# Shaping a nanobody against an ankyrin repeat protein

The surface this nanobody covers is a run of helices, loops and short strands, where charged side chains surround a small hydrophobic patch. It belongs to an ankyrin repeat domain-containing protein from Weeksellaceae.

Target sequence: MKKLFSASFILLLLATISAQEITSEIKMMFKNDDITNFKKIISPEMINKCYSIENSSYSLLALSIKMDRPKIFNKLIEEKANLHLICDDKSPLMYAAKYGNADFTQKLLEKGVDKNQKSAKGNTALYYANKYSHSEIIKMLQ

Starting nanobody: QVQLVESGGGLVQAGGSLRLSCAASGSISDFYRMGWYRQAPGKQRELVAAISYSGRISYADSVKGRFTLSRDNAKNTVYLQMNSLKPEDTAVYYCNVEAFKPYWGQGTQVTVSS

A model of the two together, with the target as the first chain:
């Protein structure tokens, strides 16, 4: 790299620019697992953004997993959401492993996610499955 | 804002049963788990049982087959049926709702005498 300052600045800028505040409309749709209204507004440019909520940042897919909202989760899978997107700390697969959601874990694995992807802290989804003692998910991720 | 009203604790002989109840006031449509944790004296708090928004239930290995968690969605209430109680089940049991921020009940004492 001939421009050390430029490369580092671009990387930091991309990280900060990728997060935007979640709108009240989208937040309410997630609260209610409201697929009817969600599918009316979803667009390609929304799907792979990072959204700020409660001092953290999530992709829409990661948020649906964290909140355990299966209708919105399935719609985002249909819309080809980036299965590896990390906005703050954890990938979608890591959230599914942390929360013991075998159905979401299975669906993500069937879509070919990289189960060895590391979090910002250097941890895999298997680490979270072990940490929270989800034996079925441990078997899936081995 | 969520308020949690716990009930059902008490003193019981080993082998007995108790039923805990936790009602959450207001709408909790943004929660992703409701359930029970317990803390015995000198121990760390541990998960007992939890139910996710979509209805997925998890149990601690130590209570599987003896405890049953259920939920009434219309009342935003979870119930913990505790059967075949043992002295090692003695603890303060806390209702928990996990949402964008966690909510905790004040705790109810369960004491199982031998």

Every structure and effect here comes from computer prediction rather than measurement. Residues are numbered sequentially along each chain, without an antibody numbering scheme. Each design mutates the template, meaning the best binder so far, and is compared with it.

## Design 1: S52W and Y53R

Introducing S52W and Y53R is predicted to lower binding sharply. In the template's CDR2, Ser52 and the backbone of Tyr53 hydrogen-bond to the target's Asp68, while Tyr53 rests against Asp68 and Arg69. The mutant has no reliable docking position. Tryptophan's bulk or arginine's charge could be responsible.

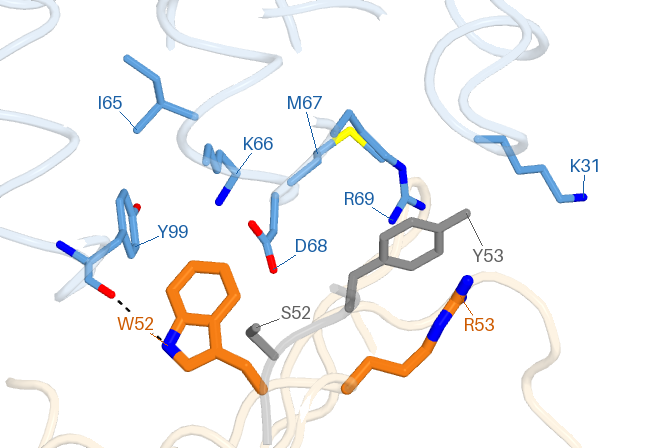
S52W and Y53R near the target's Asp68 and Arg69, with old side chains gray, new ones orange and target residues blue. Here and below, any dashes link polar atoms that lie close in one sampled model; the text goes by what most predictions agree on, which may be fewer bonds.

## Design 2: S52H

Basically, S52H pushes predicted binding far downward. The binder loses the small hydroxyl that meets the target's Asp68, and again it cannot be placed with confidence. Histidine can donate hydrogen bonds too, but its ring probably fits this spot poorly.

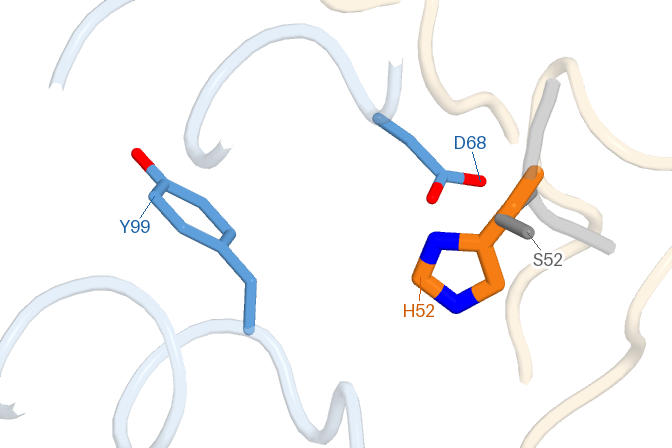
S52H beside the target's Asp68 and Tyr99.

## Design 3: Y32W and F100R

With Y32W and F100R, the binder is expected to bind much less readily. Its Tyr32, in CDR1, hydrogen-bonds to the target's Lys66 and leans on Met67 and Tyr99. Its Phe100, in CDR3, covers the target's Ile53, Glu54, Leu63 and Met67. No convincing complex forms after the swaps. A charge on that mostly greasy patch is one suspect, though tryptophan may contribute.

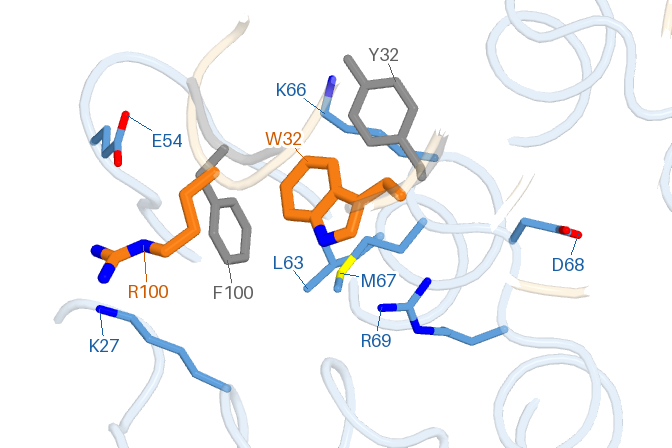
Y32W and F100R near the target's Leu63, Lys66 and Met67.

## Design 4: D30E and F100D

Introducing D30E and F100D should lower binding steeply, according to the prediction. The binder's Asp30 lies against the target's Lys31, and glutamate preserves its charge. Aspartate at 100 is more drastic, replacing a hydrophobic ring with an acid near the target's Glu54. That seems the likelier cause, but the mutant's placement is too uncertain to tell.

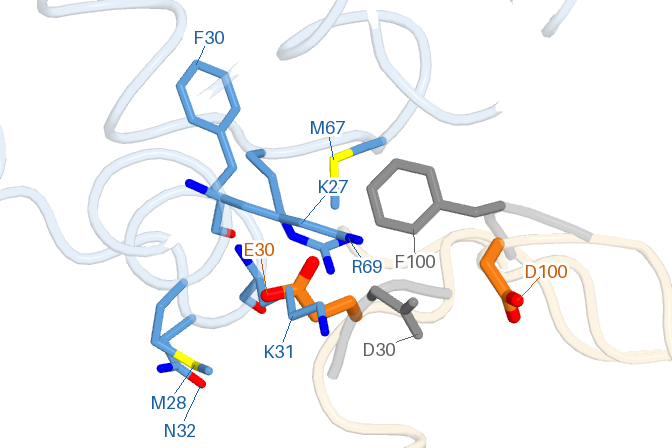
D30E and F100D overlaid on the template's pose, near the target's Lys31 and Met67.

## Design 5: Y53I

Y53I pushes modelled binding upward. The binder's Tyr53 sits firmly against the target's Asp68 and Arg69, whereas isoleucine only grazes Lys31, Met67 and Arg69. Backbone hydrogen bonds from binder residues 31, 53 and 54 disappear, as does Tyr32's contact with the target's Tyr99.

In exchange, the binder's Tyr37 meets the target's Tyr132, its Arg56 bonds to the Tyr99 backbone, and its Asp61 bonds to Ser135. The smaller side chain may let the whole nanobody settle differently. This design becomes the template.

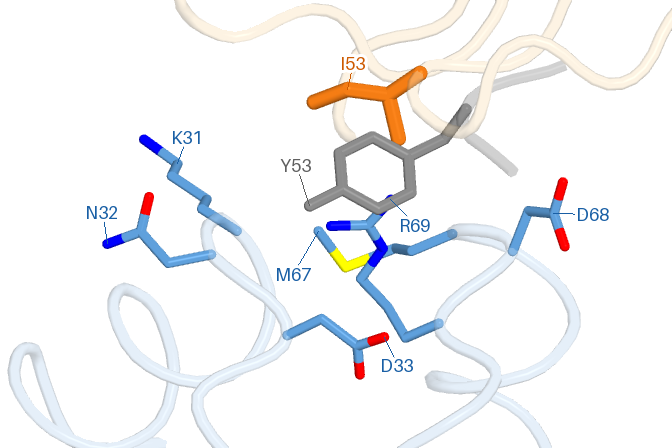
Y53I near the target's Lys31, Met67, Asp68 and Arg69.

## Design 6: E98Q

Carrying E98Q, the binder is predicted to bind far less readily. Glu98 in CDR3 only brushes the target's Lys66 and Tyr99, and glutamine makes no lasting contact. The binder's Arg56 also loses its bond to the Tyr99 backbone. Since the two side chains have similar shapes, attraction between the acid and Lys66 probably matters.

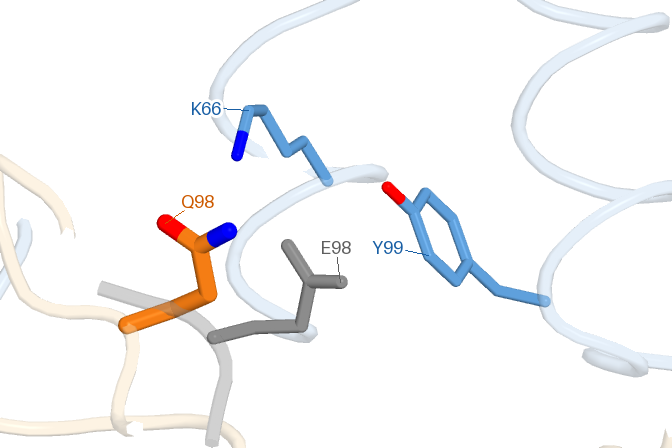
E98Q near the target's Lys66 and Tyr99.

## Design 7: F100T

Introducing F100T lowers computed binding substantially. The template's Phe100 spans the target's Lys27, Ile53 and Met67. Threonine keeps the Ile53 contact and hydrogen-bonds to Glu54, but lets go of the other two. A polar bond appears to be poor compensation for hydrophobic coverage.

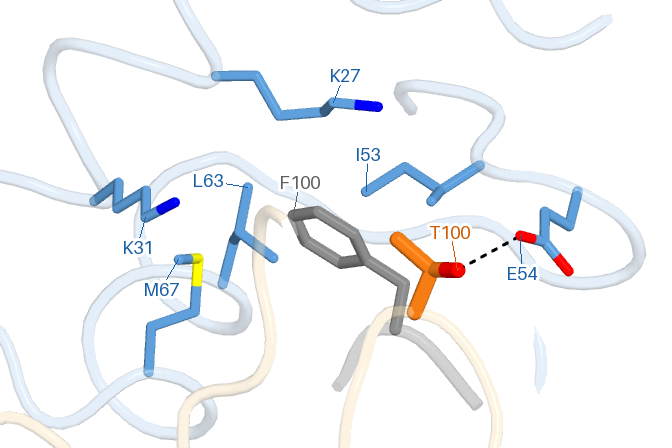
F100T among the target's Lys27, Ile53, Glu54 and Met67.

## Design 8: S52Y

Basically, S52Y sends predicted binding downward. Tyrosine still touches the target's Asp68 but gives up serine's hydrogen bond, probably because its hydroxyl sits too far out. The binder's Tyr37 and Arg56 also lose their holds on the target's Tyr132 and Tyr99 backbone, respectively.

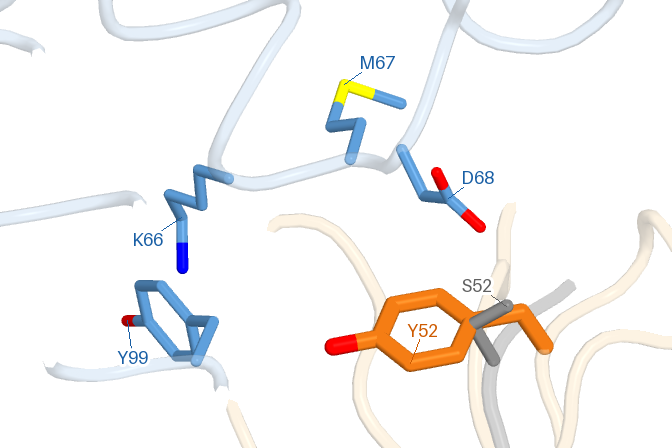
S52Y beside the target's Lys66, Asp68 and Tyr99.

## Design 9: S52T and S58N

With S52T and S58N, the binder is expected to bind more readily. Threonine retains a short hydroxyl side chain and the hydrogen bond to the target's Asp68. Further along CDR2, Ser58 hardly reaches the target, while the longer asparagine nestles against Gly100 and bonds to its backbone. The binder's Tyr37 slips off the target's Tyr132.

The added bond is a plausible explanation, but neither mutation is tested alone. Both join Y53I in the template.

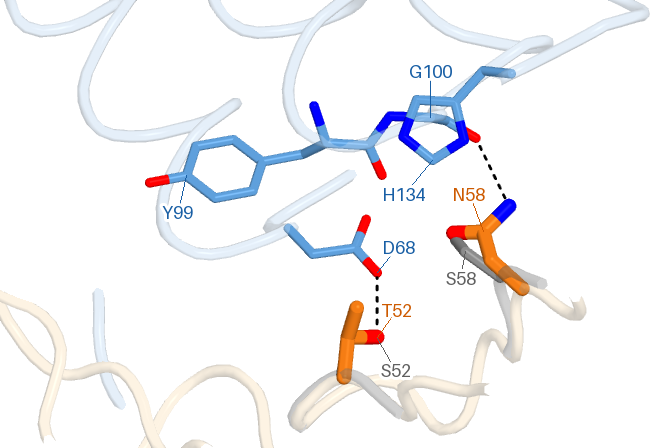
S52T and S58N near the target's Asp68, Gly100 and His134.

## Design 10: F100I

Introducing F100I is predicted to lower binding. The binder's Phe100 now reaches the target's Lys27, Ile53, Leu63 and Met67. Isoleucine keeps only Ile53 of these, adding a Glu54 contact and a backbone hydrogen bond to Lys66. Being hydrophobic seems insufficient without the ring's breadth.

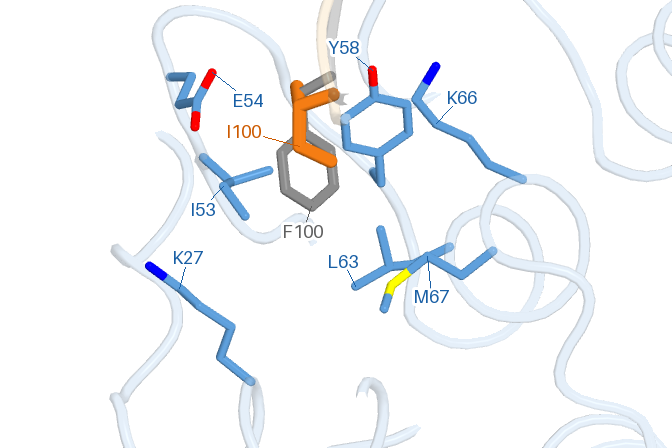
F100I among the target's Ile53, Glu54, Leu63, Lys66 and Met67.

## Design 11: R33T

R33T pushes modelled binding downward. Arg33 in CDR1 lies along the target's Tyr99 and hydrogen-bonds to its backbone. Threonine makes no consistent contact, presumably because it is too short to cross the gap.

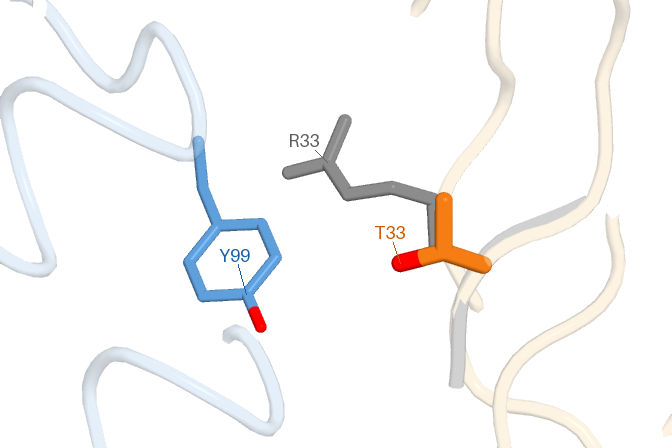
R33T beside the target's Tyr99.

## Design 12: I53K

Carrying I53K, the binder is expected to bind less readily. Like isoleucine, lysine only skims the target's Lys31 and Arg69, and it misses Met67. The binder's Glu98 also loses a salt bridge to the target's Lys66. Repulsion from two basic neighbors could be shifting the binder.

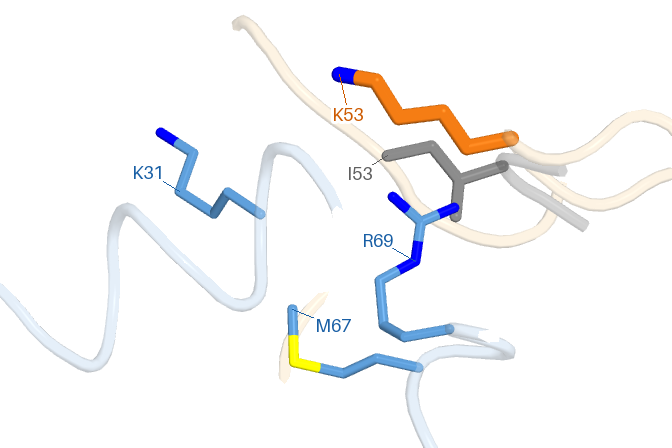
I53K near the target's Lys31, Met67 and Arg69.

## Design 13: T52R

Introducing T52R lowers predicted binding drastically. Arginine might look like a natural partner for the target's Asp68, but replacing the hydrogen-bonding threonine leaves no dependable model of the complex. As with the rings tried here, size probably outweighs any favorable chemistry.

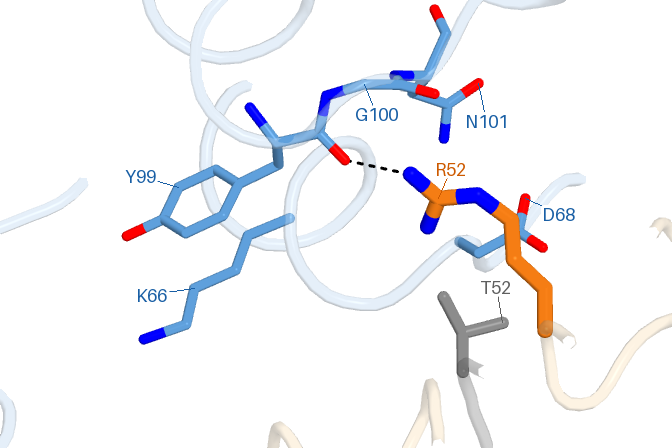
T52R near the target's Lys66, Asp68 and Tyr99.

## Design 14: I53Y and F100W

Together, I53Y and F100W push computed binding far downward. The restored tyrosine presses on the target's Arg69, and tryptophan touches the same residues as phenylalanine. The binder's Ser54 trades its bonds to Arg69 and the Asp68 backbone for one to the Asp68 side chain. Undoing Y53I may account for some of the drop, so tryptophan's share is unclear.

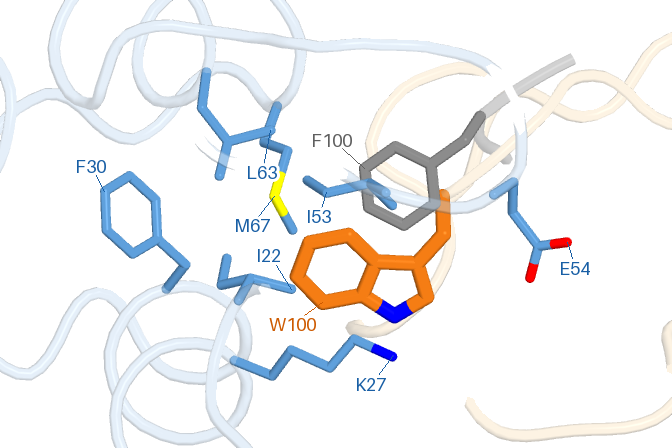
F100W among the target's Lys27, Ile53, Leu63 and Met67.

## Design 15: S54Y

With S54Y, the binder is predicted to bind much less readily. Ser54 in CDR2 hydrogen-bonds to the target's Arg69 and Asp68 backbone, whereas tyrosine reaches out to Asp33 and Pro70. The binder's Asn58 gains contact with the target's His134, but Glu98 loses a bond to Tyr99 and Phe100 leaves Leu63. The larger residue seems to disturb even the distant CDR3.

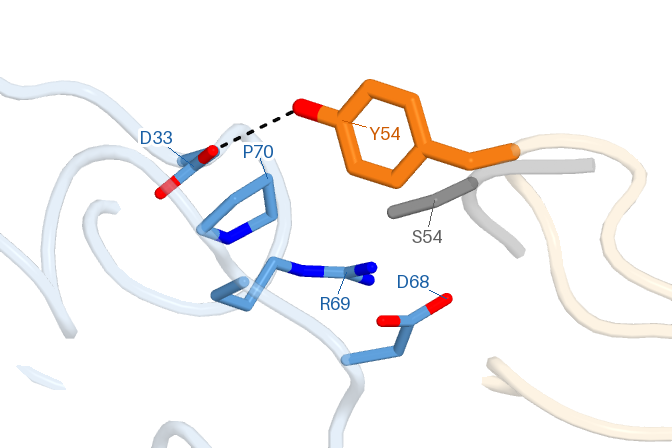
S54Y near the target's Asp33, Asp68, Arg69 and Pro70.

## Design 16: Y32S and F100L

Introducing Y32S and F100L is expected to lower binding greatly. Serine keeps tyrosine's contact with the target's Met67 and bonds to the Lys66 backbone, while leucine falls short of Leu63. The binder's Arg33 and Tyr37 gain contacts, but Ser54 loses both its hydrogen bonds and Arg56 loses one. Removing two rings may loosen the fit, though their effects cannot be separated.

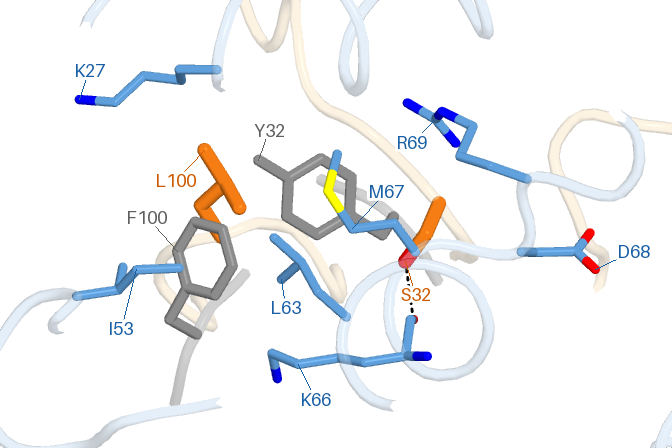
Y32S and F100L near the target's Leu63, Lys66 and Met67.

## What the target asks of a binder

Design 9 is the best overall, combining S52T, Y53I and S58N. It has a confidently modelled interface and far better predicted binding than the starting nanobody.

Final nanobody: QVQLVESGGGLVQAGGSLRLSCAASGSISDFYRMGWYRQAPGKQRELVAAITISGRINYADSVKGRFTLSRDNAKNTVYLQMNSLKPEDTAVYYCNVEAFKPYWGQGTQVTVSS

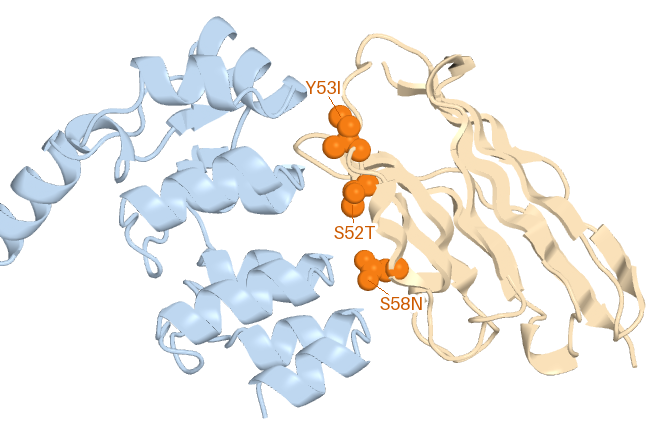
The final complex, with the target pale blue, the binder pale orange and the mutated side chains as orange spheres.

The predictions favor phenylalanine at binder position 100, covering the target's Lys27, Ile53, Leu63 and Met67, with Tyr32 also against Met67. In CDR2, they favor small hydroxyl residues at 52 and 54 for the target's Asp68 and Arg69, a compact, uncharged isoleucine at 53, and an asparagine at 58 that reaches the target's Gly100.

Charged and polar contacts complete the modelled interface. The binder's Asp30 and Glu98 pair with the target's Lys31 and Lys66, its Arg56 pairs with Asp68, and its Asp61 bonds to Ser135. Both Arg33 and Arg56 reach the backbone of the target's Tyr99.

On the binder, the predictions argue against bulk at 52 or 54, positive charge at 53, shortening Arg33, neutralizing Glu98, and putting anything smaller or polar in place of Phe100.